Side-chain changes in an antibody against pyruvate carboxylase subunit B

The target was pyruvate carboxylase subunit B from Archaeoglobales, or possibly one domain of it. Its site was a largely helical surface of aliphatic, aromatic and charged side chains.

Target sequence: MPLKDELIDKLGRMFDELVDKNITYERIQWEVDNFVYPYIGSYLAEGKLSKEEGKEIFQFCEMKLKEIKERLKG

Starting antibody Fv: VH: EVQLQQSGPELVKPGASVKISCKASGYVYIVSVNNWVKQSPEKSLEWIGEMLPVLELVTYNQNFKAKATLTVDQSSSTAYMQLKSLTSEDSAVYYCARIEPSDSEYDTLSMNVWGTGTTVTVSS VL: DIQMTQSPASLSASVGATVTITCRTSENINNKLAWYQQRQGKSPQLLVYAASNLADGVPSRFSGSGSGTQYSLKINSLQSEDVARYYCQHYFNTPLTFGGGTQLEIK

The predicted pose of the binder on its target:
Amino acid sequence: MPLKDELIDKLGRMFDELVDKNITYERIQWEVDNFVYPYIGSYLAEGKLSKEEGKEIFQFCEMKLKEIKERLKG
Amino acid sequence: EVQLQQSGPELVKPGASVKISCKASGYVYIVSVNNWVKQSPEKSLEWIGEMLPVLELVTYNQNFKAKATLTVDQSSSTAYMQLKSLTSEDSAVYYCARIEPSDSEYDTLSMNVWGTGTTVTVSS
Amino acid sequence: DIQMTQSPASLSASVGATVTITCRTSENINNKLAWYQQRQGKSPQLLVYAASNLADGVPSRFSGSGSGTQYSLKINSLQSEDVARYYCQHYFNTPLTFGGGTQLEIK
């Protein structure tokens, strides 16, 4: 499995678990910004992820964050 | 509260490898970061690297990239560090330490939980 | 790599005194600085993060200050249990680096 697909799978499970533990949207955003995005950025800079693969991962994360934000409003 | 229990002391021969474990117990945030630190009399404290367990992504200190391998077993909440091609310069106390987000503090980006330490002695 | 220059390397003071340990950095670390205490035979413990914030459970006689490239840890009303080795450490970027340490003794 390509690294990009593996990371998206792990991120999906991470988001599901955070929601199940009733972590607030604001805290989830903070953890993604401070722990997840820096590692993805480092892997992009080292060439372990292509620019296109990085874009897919960031788009997945932003989609999940938007989904979580709207779910917790409702 | 999170506690980090490390494996016991190791007495090993030059050229061998050793694998140190660091088991987390208590409540552990999903998005915590594992660190490994070497303490020696000559260089005091040296950061070896960090691991984000949720994604299994690592960043190494360049000085340790050929020496150390960081892994994690998520199901047992255990982090591992393997040190290879041991020499007397690798004799030290090795700590795992975690950056644990906290409900009481939003910006806790420092190593706020430390393991018990593992003494590695490489015989002459 | 960011060099951390910690001083003094050792110091001795009486119970009740006020002591100050300094940490200079080779470049601006934007207050991403921590202080650790390590008692003899024990693991390090976080005292201060973000240059000036006390970690949970740390006595208020400890305080951190500074900015840019110069930081300090101050211990007011020194107690006998404060005998330890103290380290500064930056977390501005990788690699994370530590100061050389300061050994504090009671005279």

All structures and binding effects here were computed, and would need experiments to confirm them. Antibody residues carry H: for the heavy chain or L: for the light chain, and target residues have no prefix. Numbering is sequential along each chain and follows no antibody scheme. Each mutant was built on the best design so far, the current lead, and compared with it.

The first mutant carried H:I99T in CDR-H3, where isoleucine rested against target F35. This change was predicted to disfavor binding. Threonine still reached F35, but its smaller, more polar side chain probably suited the aromatic ring less well.

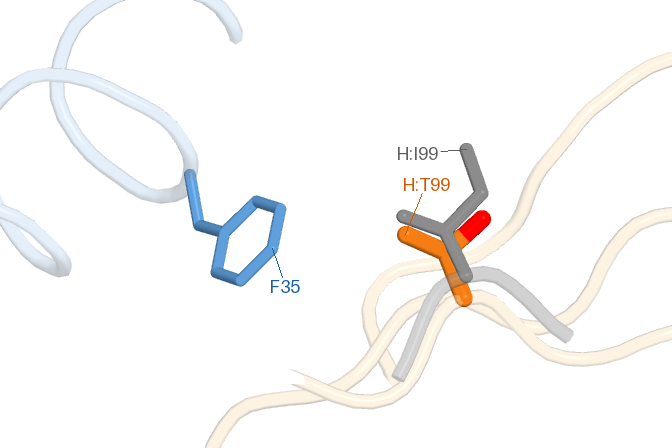
H:I99T beside target F35, with the old side chain gray, the new one orange and target residues blue. In every panel, a dashed line is a polar contact in that particular model; the text follows the consensus of the predictions, so the two can differ.

Next came H:V31H/H:T108V. The CDR-H1 valine sat among M14, L18, E31 and F35, while the CDR-H3 threonine grazed W30. Swapping in the pair was expected to leave a far weaker binder. No reliable binding pose emerged, so the new contacts were unknown. A bulky, polar histidine may have fitted poorly in the valine's mostly hydrophobic niche, though it was not tested alone.

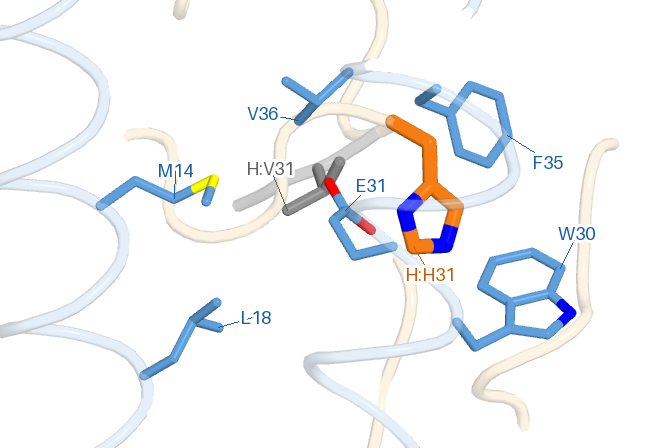
H:V31H with target M14, L18, E31 and F35.

H:L57I altered a CDR-H2 leucine that touched L7, Y39 and Y43. The prediction was that it weakened binding. Isoleucine kept both tyrosines but lost L7. Nearby, H:V58 lost its backbone hydrogen bond to Y43, H:L52 left F35 and H:L55 left K10. Branching closer to the backbone may have shifted the loop.

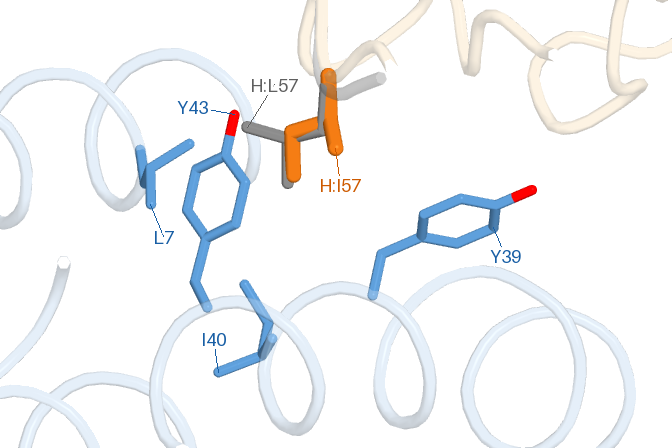
H:L57I with target L7, Y39, I40 and Y43.

H:L57M/H:T108V replaced the same leucine, set against L7, Y39 and Y43, and the threonine at the edge of W30. With both installed, the antibody was modelled as a far superior binder and became the current lead. Methionine kept the leucine's partners and added I40, while valine lightly brushed W30 and F35. H:Y29 also settled against L18 and I23 and hydrogen-bonded to E31. A flexible methionine and a nonpolar valine plausibly suited these hydrophobic surfaces, but neither could be credited alone.

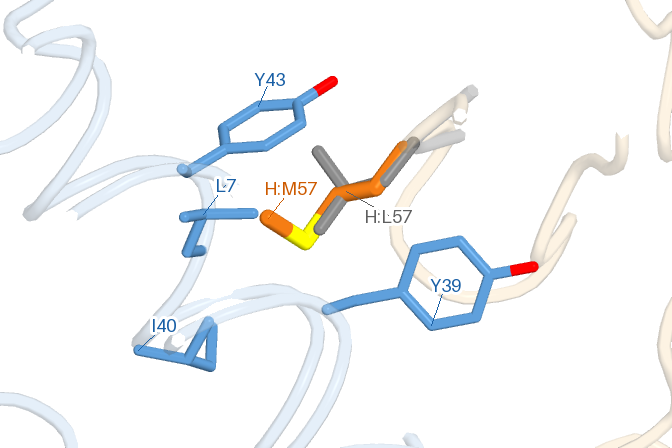
H:L57M with target L7, Y39, I40 and Y43.

H:Y29R/H:I30R changed neighbors in CDR-H1. The tyrosine touched L18, I23 and R27 and hydrogen-bonded to E31, and the isoleucine lay against M14, E17 and L18. Predicted affinity fell far below that of the current lead. H:R30 formed a salt bridge with E17 but lost M14 and L18, while H:R29 sat near the positive R27, which lost its salt bridge to H:D103. Repulsion and lost hydrophobic contact probably outweighed the new charge pairing.

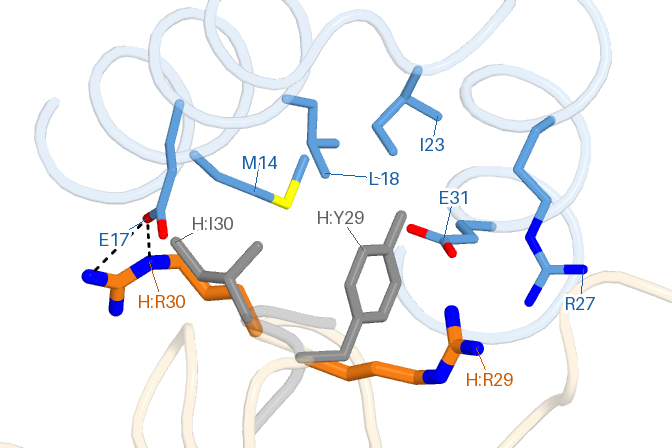
H:Y29R/H:I30R with target M14, E17, L18, I23, R27 and E31.

H:N34M replaced a CDR-H1 asparagine that had no lasting contact with the target. The change was computed to strongly disfavor binding. Methionine did not engage the target either, but H:Y29 lost I23 and its hydrogen bond to E31, while H:T59 gained a hydrogen bond to Y39. The effect was presumably indirect, perhaps through the shape of the loop.

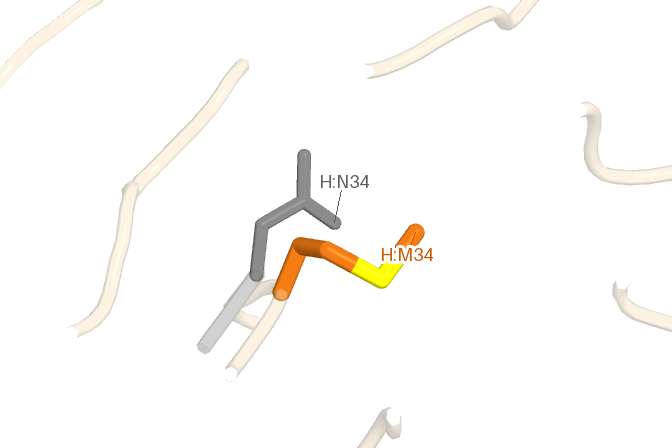
H:N34M, with no target residue near enough to be drawn.

H:Y29Q/H:M57L replaced the tyrosine lying along L18, I23, R27 and E31, and restored leucine where methionine met L7, Y39, I40 and Y43. The swap was predicted to leave about as good a binder, and the current lead was kept. Glutamine only skimmed E31 and leucine lost I40, but H:E56 gained a salt bridge to K10 and H:P101 reached W30. Such gains may have offset the losses. The result also cautioned against attributing the earlier improvement to methionine alone.

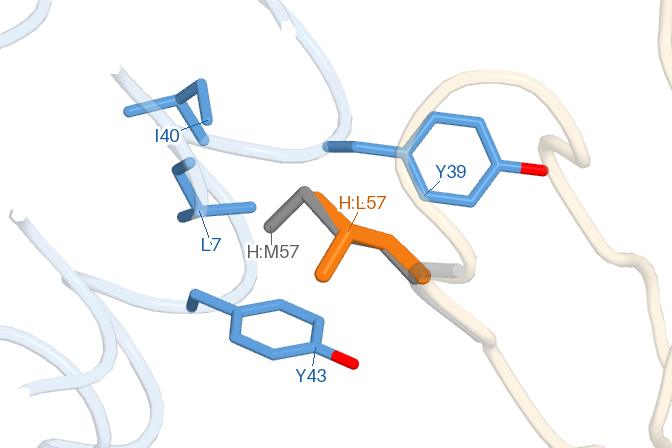
H:M57L with target L7, Y39, I40 and Y43.

H:I30M exchanged the isoleucine that covered M14, E17 and L18. The expectation from modelling was that it greatly weakened binding. Methionine kept the same partners, but the adjacent H:Y29 came away from I23 and E31. The stiffer, branched isoleucine may have helped position CDR-H1, something hydrophobicity alone could not do.

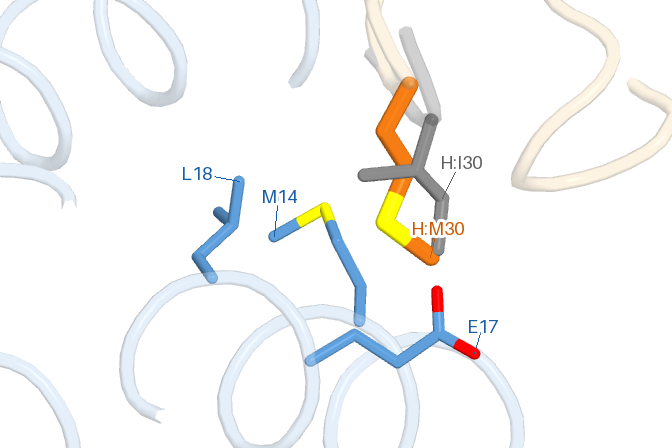
H:I30M with target M14, E17 and L18.

H:E50M/H:E56Q neutralized two CDR-H2 glutamates. The first lay against Y39 and hydrogen-bonded to it, and the second made glancing contact with K10 and Y43. With these installed, the antibody was predicted to be a far inferior binder. Neither new residue held onto the target, and H:Y29 lost L18 and I23. Methionine's inability to replace the hydrogen bond to Y39 was a likely factor, although the changes were not separated.

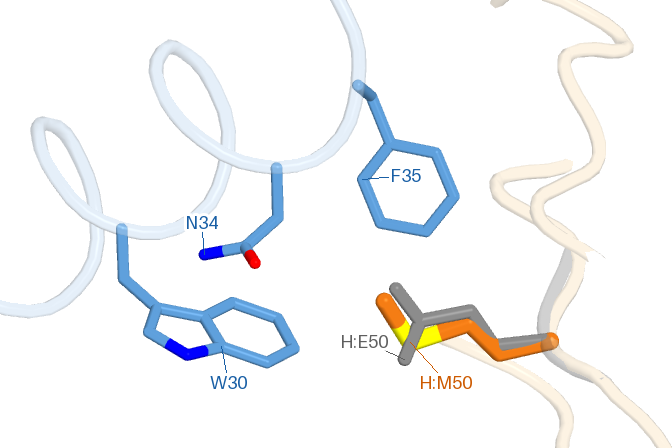
H:E50M, with the old binder laid onto the new pose and target W30, N34 and F35 drawn.

In CDR-H3, H:I99S/H:S102F replaced the isoleucine on F35 and a serine at the fringe of R27. Computed affinity was greatly diminished versus the current lead. H:S99 no longer held F35, and H:F102 made only marginal contact with R27. The pair seemed to give up a hydrophobic contact without finding a snug place for the new ring.

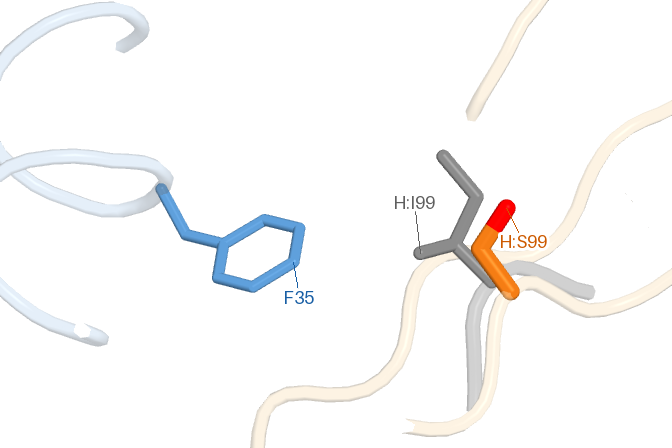
H:I99S beside target F35.

H:D103Y replaced a CDR-H3 aspartate that formed a salt bridge with R27. This change was predicted to favor binding, and it joined H:L57M/H:T108V in the current lead. Tyrosine leaned on I23 in a target loop, taking over that contact from H:Y29. R27 gained backbone hydrogen bonds with H:S102 and H:E105, and H:E56 paired with K10. The ring probably covered nonpolar surface while R27 found other polar partners, making its salt bridge dispensable.

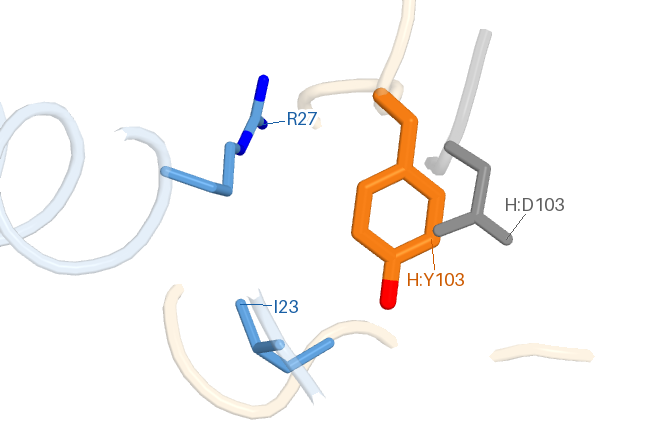
H:D103Y with target I23 and R27.

H:V33I/H:I99T changed residues in CDR-H1 and CDR-H3 that both touched F35. Swapping them in was expected to leave a roughly equal binder, and they were not kept. H:I33 touched both F35 and Y39, while H:T99 lost steady contact. Since H:I99T alone had been unfavorable in the starting design, the larger residue at H:33 may have compensated, though the background also differed.

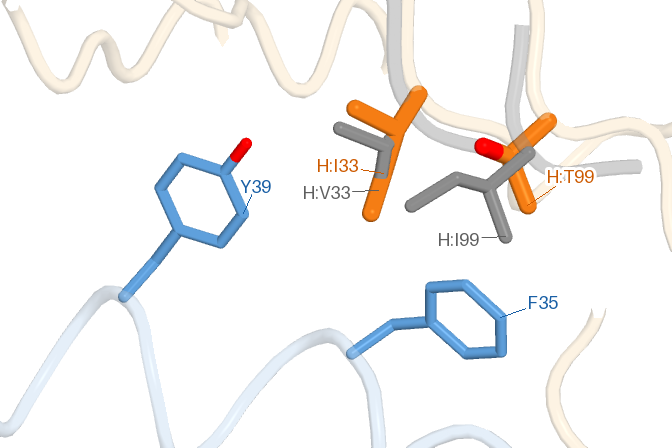
H:V33I/H:I99T with target F35 and Y39.

H:D107N removed the charge from a CDR-H3 residue that just reached W30. The prediction was that binding stayed essentially unchanged, so the current lead stood. Asparagine made the same faint contact, suggesting that charge mattered little at this peripheral position.

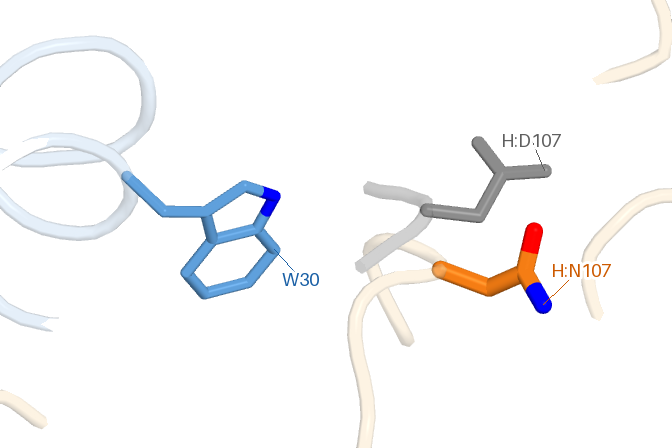
H:D107N beside target W30.

H:S102T added a methyl group to the serine that made a backbone hydrogen bond with R27. With it installed, the antibody was modelled as an inferior binder. The hydrogen bond survived, and H:I30 traded M14 for K21. That trade had also appeared in neutral mutants, so the contacts did not explain the decline.

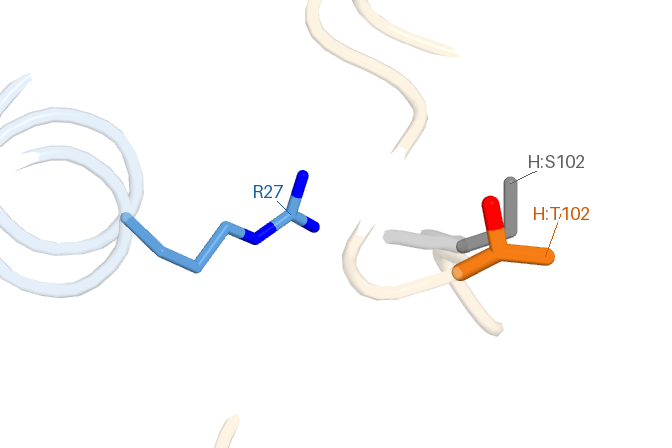
H:S102T beside target R27.

H:L55I/H:Y106G changed a CDR-H2 leucine touching K10 and L11, and a CDR-H3 tyrosine that lay against R27 and W30, with a backbone hydrogen bond to the latter. Predicted affinity dropped far below that of the current lead. Isoleucine kept the leucine's partners, but glycine held none, and the links from H:E105 to R27 and H:V108 to N34 disappeared. Losing the ring and loosening the loop offered a plausible explanation, though H:L55I may have contributed.

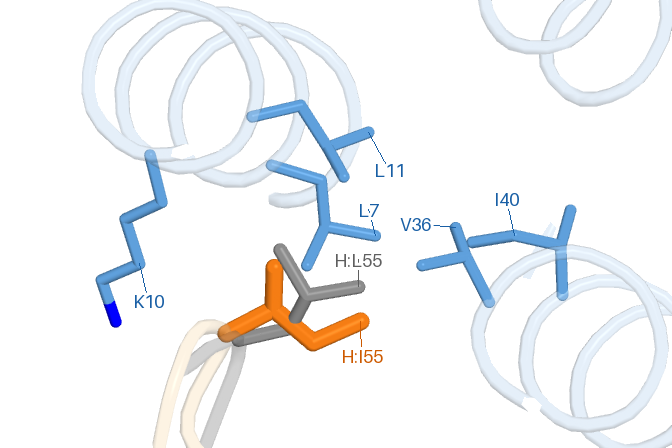
H:L55I with target L7, K10, L11, V36 and I40.

H:L52Q/H:L55M replaced two CDR-H2 leucines, the first against Y39 and the second against K10 and L11. Together the changes were computed to strongly disfavor binding. The complex could not be modelled with confidence, so no contacts could explain this. A polar glutamine may have been unwelcome on this hydrophobic patch, but its effect could not be told from methionine's.

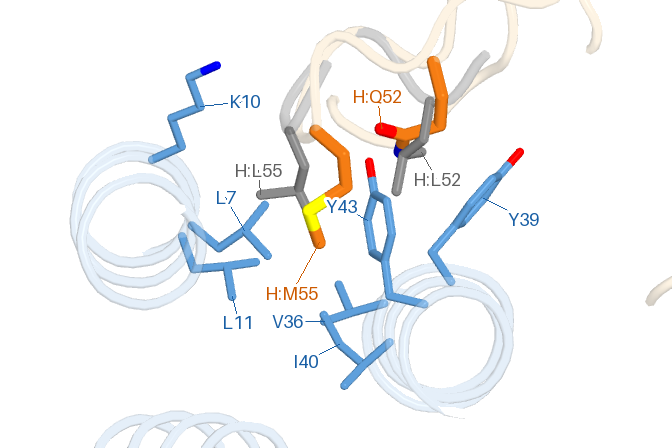
H:L52Q/H:L55M with target L7, K10, L11, Y39 and Y43.

The best design overall carried H:L57M/H:D103Y/H:T108V. It was predicted to bind far better than the starting antibody, with a confidently modelled interface.

Final sequence: VH: EVQLQQSGPELVKPGASVKISCKASGYVYIVSVNNWVKQSPEKSLEWIGEMLPVLEMVTYNQNFKAKATLTVDQSSSTAYMQLKSLTSEDSAVYYCARIEPSYSEYDVLSMNVWGTGTTVTVSS VL: DIQMTQSPASLSASVGATVTITCRTSENINNKLAWYQQRQGKSPQLLVYAASNLADGVPSRFSGSGSGTQYSLKINSLQSEDVARYYCQHYFNTPLTFGGGTQLEIK

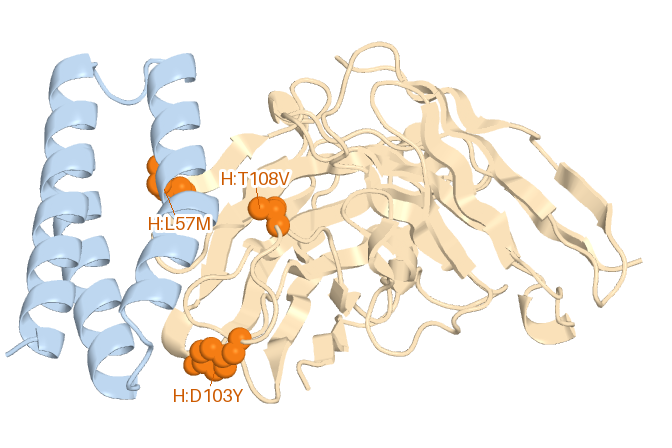
The whole final complex, with the target pale blue, the binder pale orange and side chains that differ from the start as orange spheres.

The predictions favored a binder that covered the target's hydrophobic face with well-fitted aliphatic side chains from the heavy chain. That meant isoleucine at H:30 and valine at H:31 against M14 and L18, nonpolar residues at H:33 and H:99 around F35, and leucines at H:52 and H:55. Methionine or leucine suited H:57, between L7, Y39 and Y43, alongside valine at H:108 near N34. Around this core, the favored design placed tyrosines at H:103 and H:106 against I23 and W30, glutamates at H:50 and H:56 toward Y39 and K10, and CDR-H3 backbone hydrogen bonds at R27.

The predictions argued against paired arginines at H:29 and H:30, and against most mutants that put polar residues in the core, as well as those that removed H:E50 or H:Y106. They also disfavored mild-looking changes of shape, namely H:I30M, H:L57I and H:S102T, and methionine at H:34, even though that position made no steady contact with the target.